A minibinder against a MutT protein from Halobacteriales

The surface covered by this binder was a stretch of beta strands, rich in aromatic and aliphatic side chains, with a helix alongside. It belonged to DNA mismatch repair protein MutT from Halobacteriales. Every structure and outcome here was computed, and none came from a binding measurement.

Target sequence: MARRPSPHSEPASERRHGSFRLRDGAKGLVTSASKVLLVRERHADGTPFWTLPGGGVHRHEDAAEGLRRELGEELNCRARVGRPVTEFWYAHDSLDDTVSVYTVFDCSVLSEPDADQREGIFECRWVDPDALPASTLPQVRHVCQQVADLSASTAGDD

Starting binder, 63 residues: MSEELRRQIKELGKAVLANGGEPTEEQAILAAILLQKAQKEGADVPPSTREEMFKLVFSFLKQ

The predicted pose of the binder on its target:
């Protein structure tokens, strides 16, 4: 068995590729009633942006386990984590040469999300995937176009 | 977007094609960095998947 992870010493797994670092992450495409849950964070310079909830995957957890942990930390929220539906790559503004690749999971919440500002989550909002906030990450806009295409089937009660 | 960034994206596309058209993981990381910088400089929406990133990178070779 691998050593038990230490939450204080290993926030996310990384791999080096030459001078670059690739971090593994997981994001939740959390849907309810044809809306998507977004969170508002801030770049290092203080500029706000909207993204999907989630974050880095620790070395000793799988991506779905990491996502459930992150939803608890960021939103104080229990969630059902479904299948991976896509991915996106994100270059970090504050960390030259570091890129995260996020596995995006289809998700639903089992409790009401509540943004934890101590985790850097300043707001969470249910949004129409066709009417995203202006400062939404472009990669997240692309993912949400896929949700808009599928919204009738995910509405589910028909 | 700047001419230097456009040149970097084109050089990446050429390097991938010169090596058989299959990007390495390092090249994918670089594509993510360059395309995100291009988006910040007014280029169109960056793609989400590895495959979509390289379709966009290769499209720069047509310019």
């Amino acid at each position: 068995m691998a050593r038990r992870p230490s939450p204080h010493s290993e926030p996310a797994s990384e791999r080096r590729h030459g001078s670059f670092r690739l971090r593994d992450g997981a994001k939740g495409l959390v849907t309810s009633a044809s809306k998507v849950l977004l969170v508002r964070e801030r770049h290092a310079d203080g500029t706000p942006f909207w993204t999907l909830p989630g974050g880095g995957v620790h070395r000793h957890e799988d991506a779905a386990e990491g996502l459930r942990r992150e939803l608890g930390e960021e939103l104080n929220c229990r969630a059902r984590v479904g299948r991976p539906v896509t991915e996106f790559w994100y270059a970090h503004d504050s960390l030259d040469d570091t890129v995260s690749v996020y596995t995006v999971f289809d998700c639903s919440v089992l409790s009401e999300p509540d943004a934890d500002q101590r985790e850097g989550i300043f707001e969470c909002r249910w949004v129409d995937p066709d009417a995203l906030p202006a400062s939404t990450l472009p990669q997240v806009r692309h993912v949400c176009q896929q949700v808009a295409d599928l919204s009738a089937s995910t509405a589910g009660d028909d | 977007m700047s001419e230097e960034l456009r040149r970097q994206i084109k050089e990446l596309g050429k390097a991938v094609l010169a090596n058989g058209g299959e990007p390495t993981e390092e090249q994918a990381i670089l594509a993510a960095i360059l395309l995100q910088k291009a988006q910040k400089e007014g280029a169109d929406v960056p793609p989400s998947t590895r495959e979509e990133m390289f379709k966009l990178v290769f499209s720069f070779l047509k310019q």

The binder's second helix laid Ala28, Ile29, Ala32 and Ile33 across a patch formed by target Phe20, Leu22, Trp89 and Val99. The following loop and third helix met target Glu87 through Trp89, along with Pro138 and His142. Each mutant was made from, and compared with, the best binder so far, called the parent.

Ser48Ala+Arg50Lys was predicted to bind more tightly and became the parent. In the loop, Ala48 kept serine's packing against target Phe88 and His142 and added a backbone-to-backbone hydrogen bond with Trp89. Lys50, like arginine, touched target Trp89 and hydrogen-bonded through its backbone to Glu87. A better seated loop may explain the gain, although neither edit was tested alone.

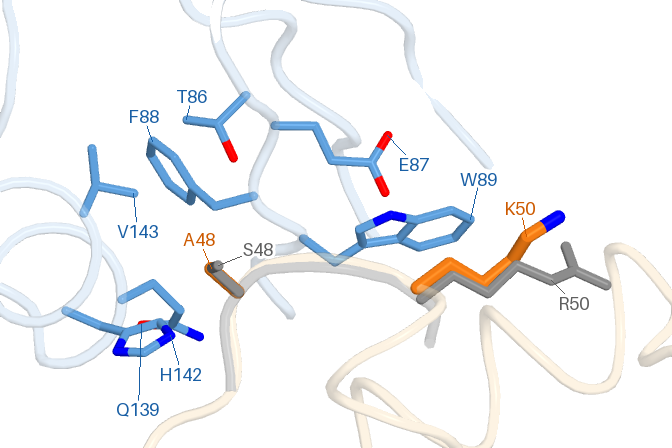
Ser48Ala+Arg50Lys near target Glu87, Phe88, Trp89 and His142, with old side chains gray, new ones orange and target residues blue. These views use one predicted model apiece and draw its polar contacts as dashes; only those that persist from model to model count as bonds in the text.

Ile33Lys+Thr49Tyr was predicted to be very damaging. Ile33 had rested against target Phe20 and Val99, and Thr49, in the loop, against target Glu87. The mutant could not be placed reliably, so its contacts were unknown. Burying a charge on a hydrophobic patch is usually costly, and tyrosine may also have crowded the loop.

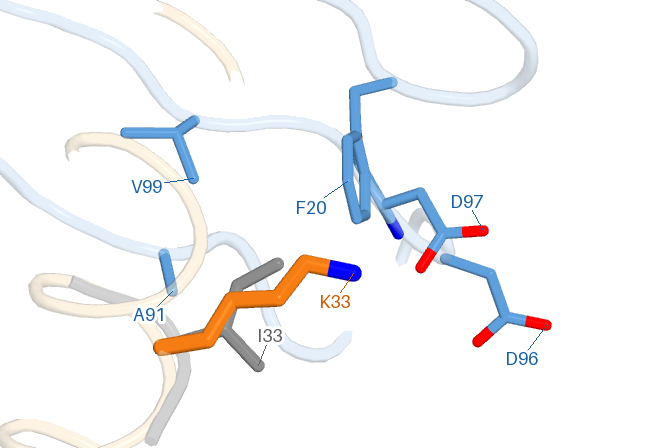
Ile33Lys laid onto the parent's pose, near target Phe20, Ala91 and Val99.

Glu26Gln+Thr49Ile was predicted to bind far more weakly. In the parent, Glu26 on the second helix lay against target His17 and Phe20, but the mutant had no dependable binding mode. Glutamine removed a charge and isoleucine a hydroxyl, and either loss could have mattered.

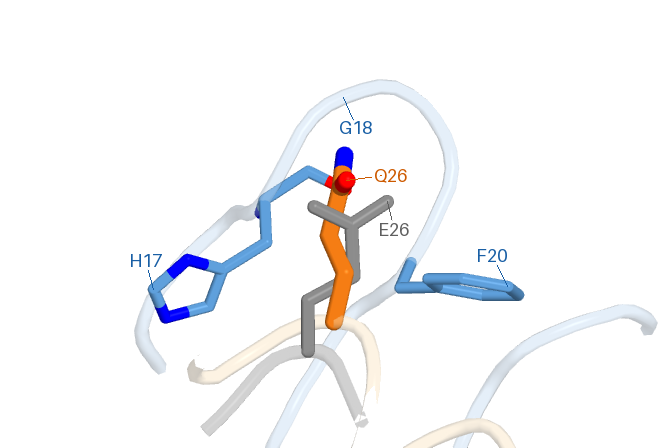
Glu26Gln superimposed on the parent's pose, beside target His17 and Phe20.

Glu26His+Thr49Met was also predicted to be very harmful, and its placement was again uncertain. A ring replaced the acid beside target His17 and Phe20, and a long nonpolar chain replaced the threonine beside target Glu87. Thr49 was the common thread in these setbacks, though it was never changed alone.

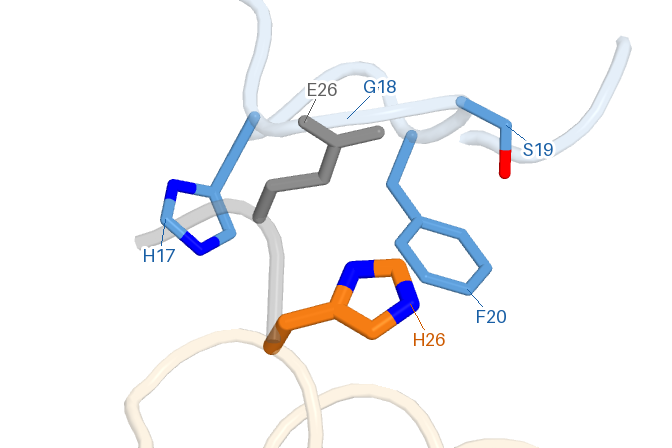
Glu26His beside target His17, Gly18, Ser19 and Phe20.

For Ile29Trp+Thr49Leu, much weaker binding was predicted. Ile29 had fitted among target His17, Phe20, Leu22 and Val99. Tryptophan kept Phe20 and Leu22 and reached Val101, while Leu49 made no lasting contact. The binder shifted, gaining contacts from its Ala32, Leu35 and Phe54 to target Trp89, but its Ala28 left that ring and its Glu25 lost a hydrogen bond to target His17. The new contacts apparently could not make up for the original fit.

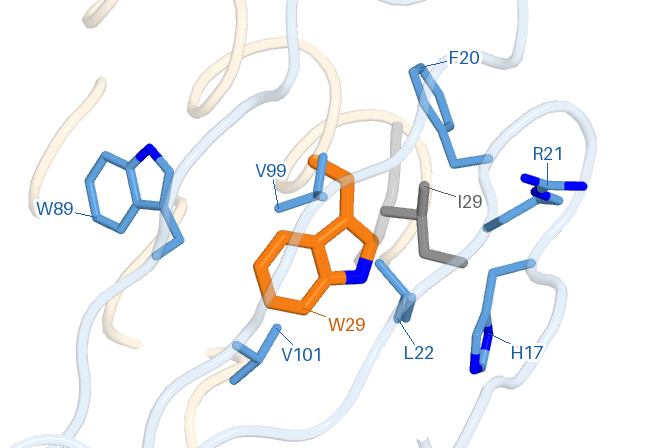
Ile29Trp among target His17, Phe20, Leu22, Val99 and Val101.

Ala28Glu+Pro46Glu was predicted to be severely damaging. Ala28 had touched target Trp89, and Pro46, in the loop, target Pro138. No trustworthy arrangement emerged for the mutant. Both edits brought acids to nonpolar contacts, and losing proline may have loosened the loop.

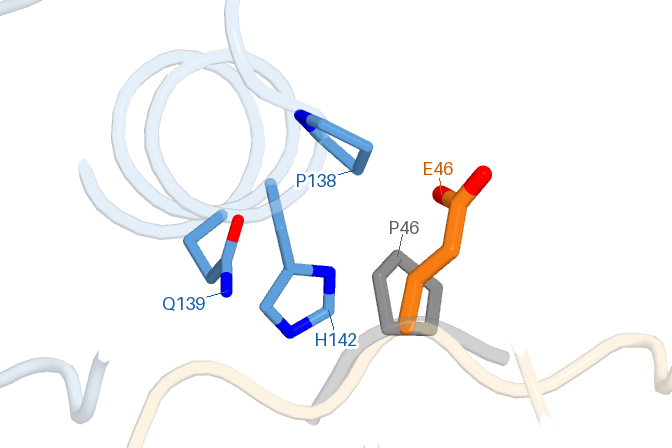
Pro46Glu near target Pro138, Gln139 and His142.

Gln36Met+Gln39Val, both on the second helix, was predicted to bind much more weakly. Gln36 had packed against target Tyr90 and Ala91 and hydrogen-bonded to the Ala91 backbone and to Gln139, bridging strand and helix. Methionine lost all of this and touched only target Pro138, which Val39 contacted just as Gln39 had. Binder Ala32 also parted from target Trp89. The missing polar bridge seemed the likeliest cause.

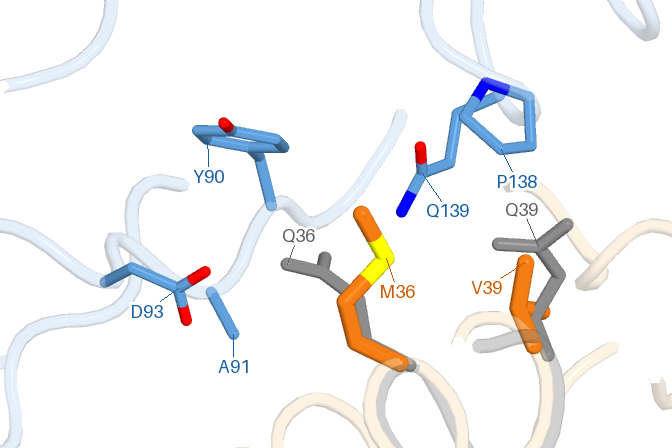
Gln36Met+Gln39Val near target Tyr90, Ala91, Pro138 and Gln139.

Ile33Gly+Gln36Ile was predicted to be highly harmful, and the model gave no reliable complex. Glycine offered no side chain to cover target Phe20 and Val99, and it tends to destabilize helices. Isoleucine could not supply glutamine's hydrogen bonds. Either defect might have sufficed.

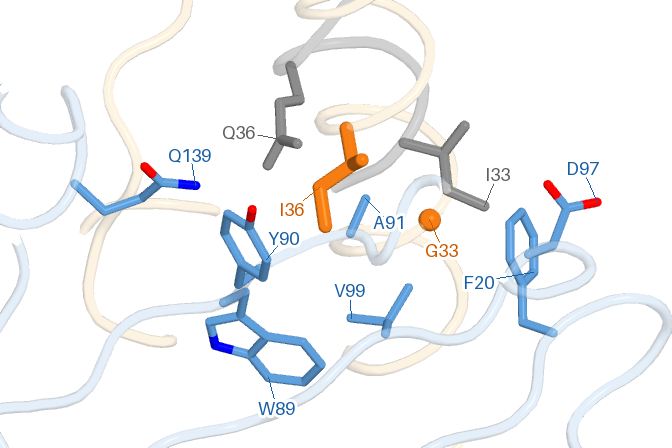
Ile33Gly+Gln36Ile near target Phe20, Ala91, Val99 and Gln139.

With Ala28Arg+Ala48Gln, binding was predicted to be far weaker. Arg28 still lay against target Trp89, but Gln48 lost alanine's packing against target Phe88 and His142 and its backbone bond to Trp89. Binder Pro47 took over from Pro46 at target Pro138, suggesting that the loop had rearranged to accommodate a longer side chain.

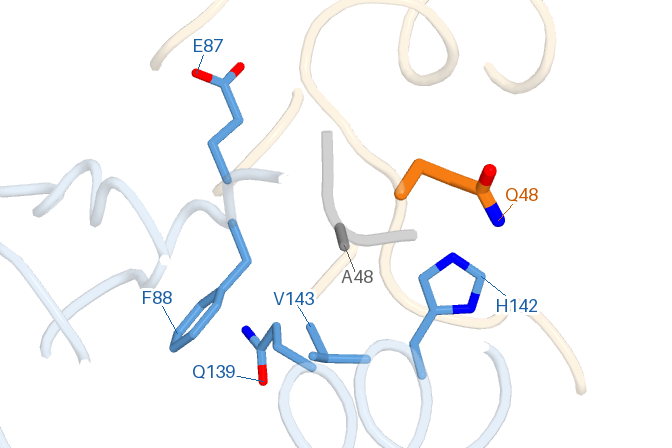
Ala48Gln near target Phe88, His142 and Val143.

Ile29Lys+Ile33Tyr was predicted to be strongly damaging. Lys29 retained much of isoleucine's packing and hydrogen-bonded to the backbone of target Phe20, but both it and binder Glu25 lost target His17. Tyr33 touched target Phe20 and Ala91, while it and binder Ala32 lost target Val99. The patch seemed to prefer compact aliphatic side chains.

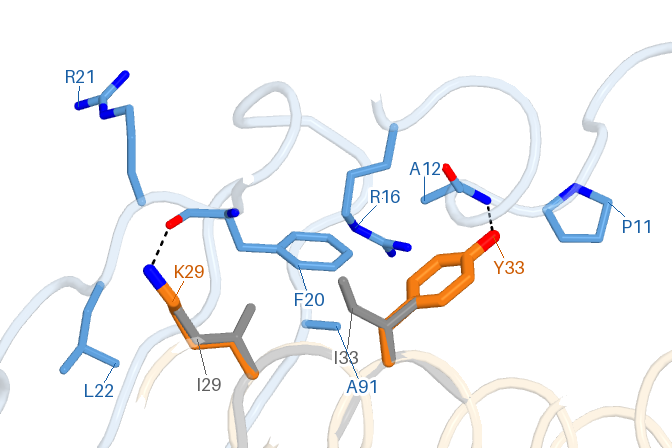
Ile29Lys+Ile33Tyr near target Phe20, Leu22 and Ala91, with the parent laid onto the mutant's pose.

Lys40Asn+Glu52Leu was predicted to bind far more weakly. Lys40 had formed a salt bridge with target Asp93, and Glu52, on the third helix, hydrogen bonds with target His142 and Gln146. The mutant's position was unresolved, but neutral asparagine and nonpolar leucine presumably forfeited these links.

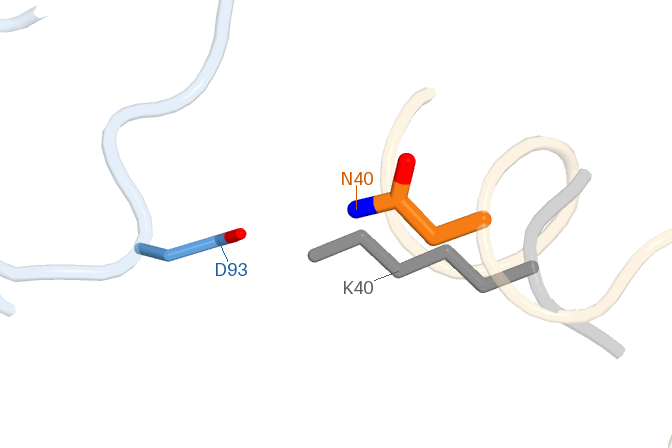
Lys40Asn placed on the parent's pose, beside target Asp93.

Ala28Ile+Ile29Val was predicted to be harmful, though less severely. Ile28 stayed against target Trp89, but binder Ala32 and Lys50 lost that ring, and the shorter Val29 no longer reached target His17. Extra bulk at position 28 may have held its neighbours away from the tryptophan.

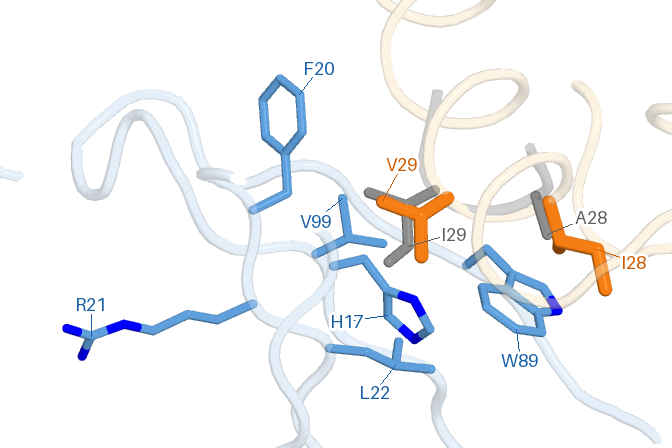
Ala28Ile+Ile29Val near target His17, Phe20, Leu22, Trp89 and Val99.

Weaker binding was predicted for Ala32Val+Gln39Leu. Val32 kept alanine's contacts with target Trp89 and Val99 and added Tyr90, while Leu39 remained against target Pro138. The contacts did not explain the decline.

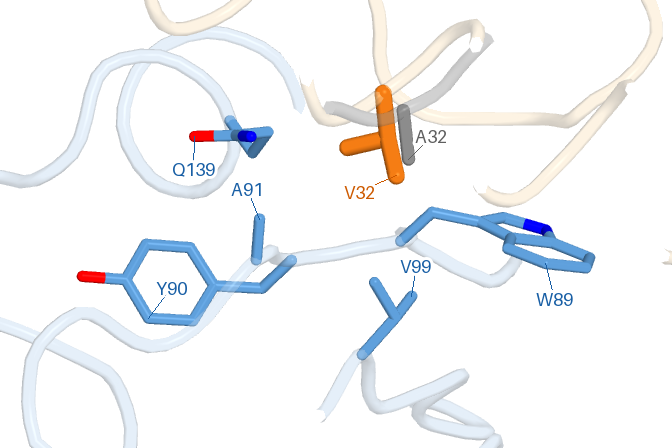
Ala32Val among target Trp89, Tyr90 and Val99.

Ile33His+Met53Val was predicted to be very damaging and yielded no convincing placement. Histidine brought polarity to the site facing target Phe20 and Val99. On the third helix, valine may have been too short to reach target Trp89 as methionine had.

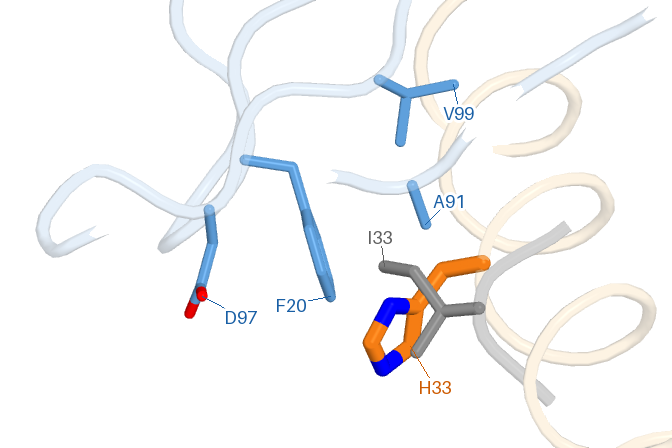
Ile33His near target Phe20, Ala91 and Val99.

Glu41Gln+Pro47Trp was predicted to be advantageous, and both edits were carried forward. Pro47 had only grazed target Gln139 and His142, whereas Trp47 packed against target Trp89 and Gln139. Binder Pro46 switched from target Pro138 to His142, which binder Ala48 released. Position 41, on the second helix, had no stable contact before or after. The large ring spanning strand and helix was thus a plausible source of the gain, but the charge change could also have contributed.

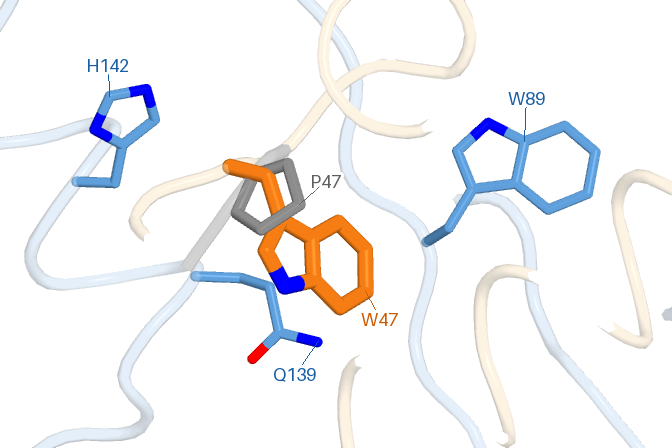
Pro47Trp beside target Trp89, Gln139 and His142.

Lys14Glu was predicted to be helpful and joined the parent. Neither residue at this position on the first helix made a persistent contact with the target, so contacts offered no explanation. The charge reversal may have acted through long-range electrostatics or the binder's own fold.

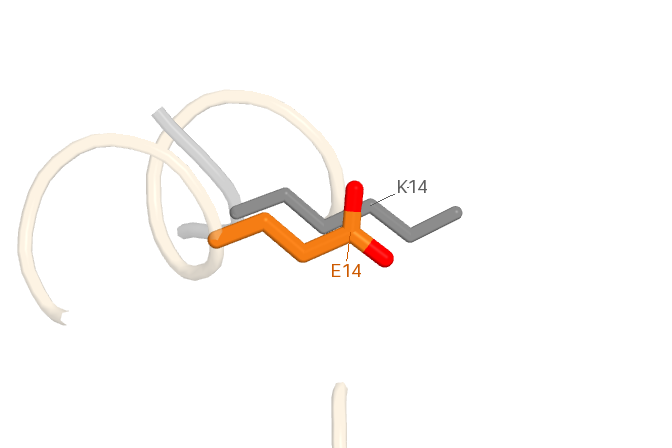
Lys14Glu, with no target residue near enough to be drawn.

Ala28Glu+Lys50Arg was predicted to bind more weakly. Both positions kept their packing against target Trp89, and position 50 its backbone bond to target Glu87, but binder Glu25 lost target Leu22. An acid beside the aromatic ring may have been unfavorable, although the return to arginine could have shared the blame.

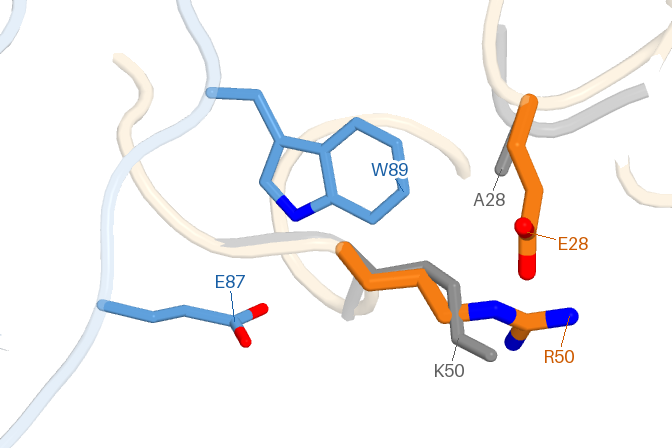
Ala28Glu+Lys50Arg near target Glu87 and Trp89.

The best design overall carried Lys14Glu+Glu41Gln+Pro47Trp+Ser48Ala+Arg50Lys. Its interface was modelled with confidence, and it was predicted to bind far more tightly than the starting binder.

Final sequence: MSEELRRQIKELGEAVLANGGEPTEEQAILAAILLQKAQKQGADVPWATKEEMFKLVFSFLKQ

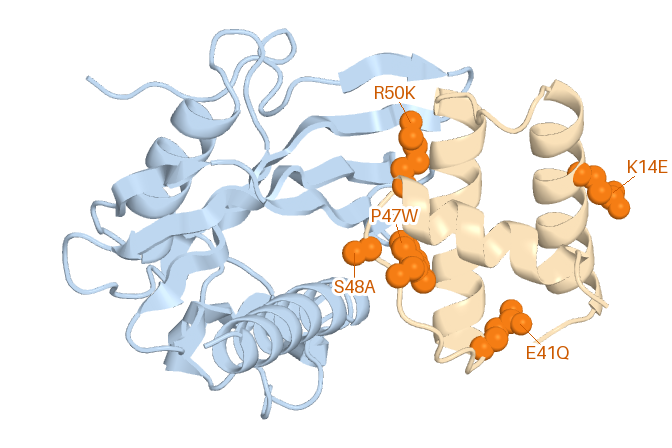
The whole final complex, with the target pale blue, the binder pale orange and side chains that differ from the start as orange spheres.

For this target, the predictions favored a helix with small residues at binder positions 28 and 32 against target Trp89, and isoleucines at 29 and 33 over the patch of target Phe20, Leu22 and Val99. Around that core they favored keeping polar partners: binder Glu25 for target Arg15 and His17, Gln36 for target Ala91 and Gln139, Lys40 for target Asp93, and Glu52 for target His142 and Gln146. In and after the binder's loop, they favored Pro46, an aromatic Trp47, a small Ala48 with its backbone bonded to the target strand, then Thr49, Lys50 and Met53. Away from the interface, they preferred glutamate at binder position 14.

The predictions argued against charge or extra bulk in the hydrophobic core, removal of the polar links, and replacement of binder Glu26 or Thr49. Because most edits came in pairs, these preferences were firmer as a pattern than for any single position.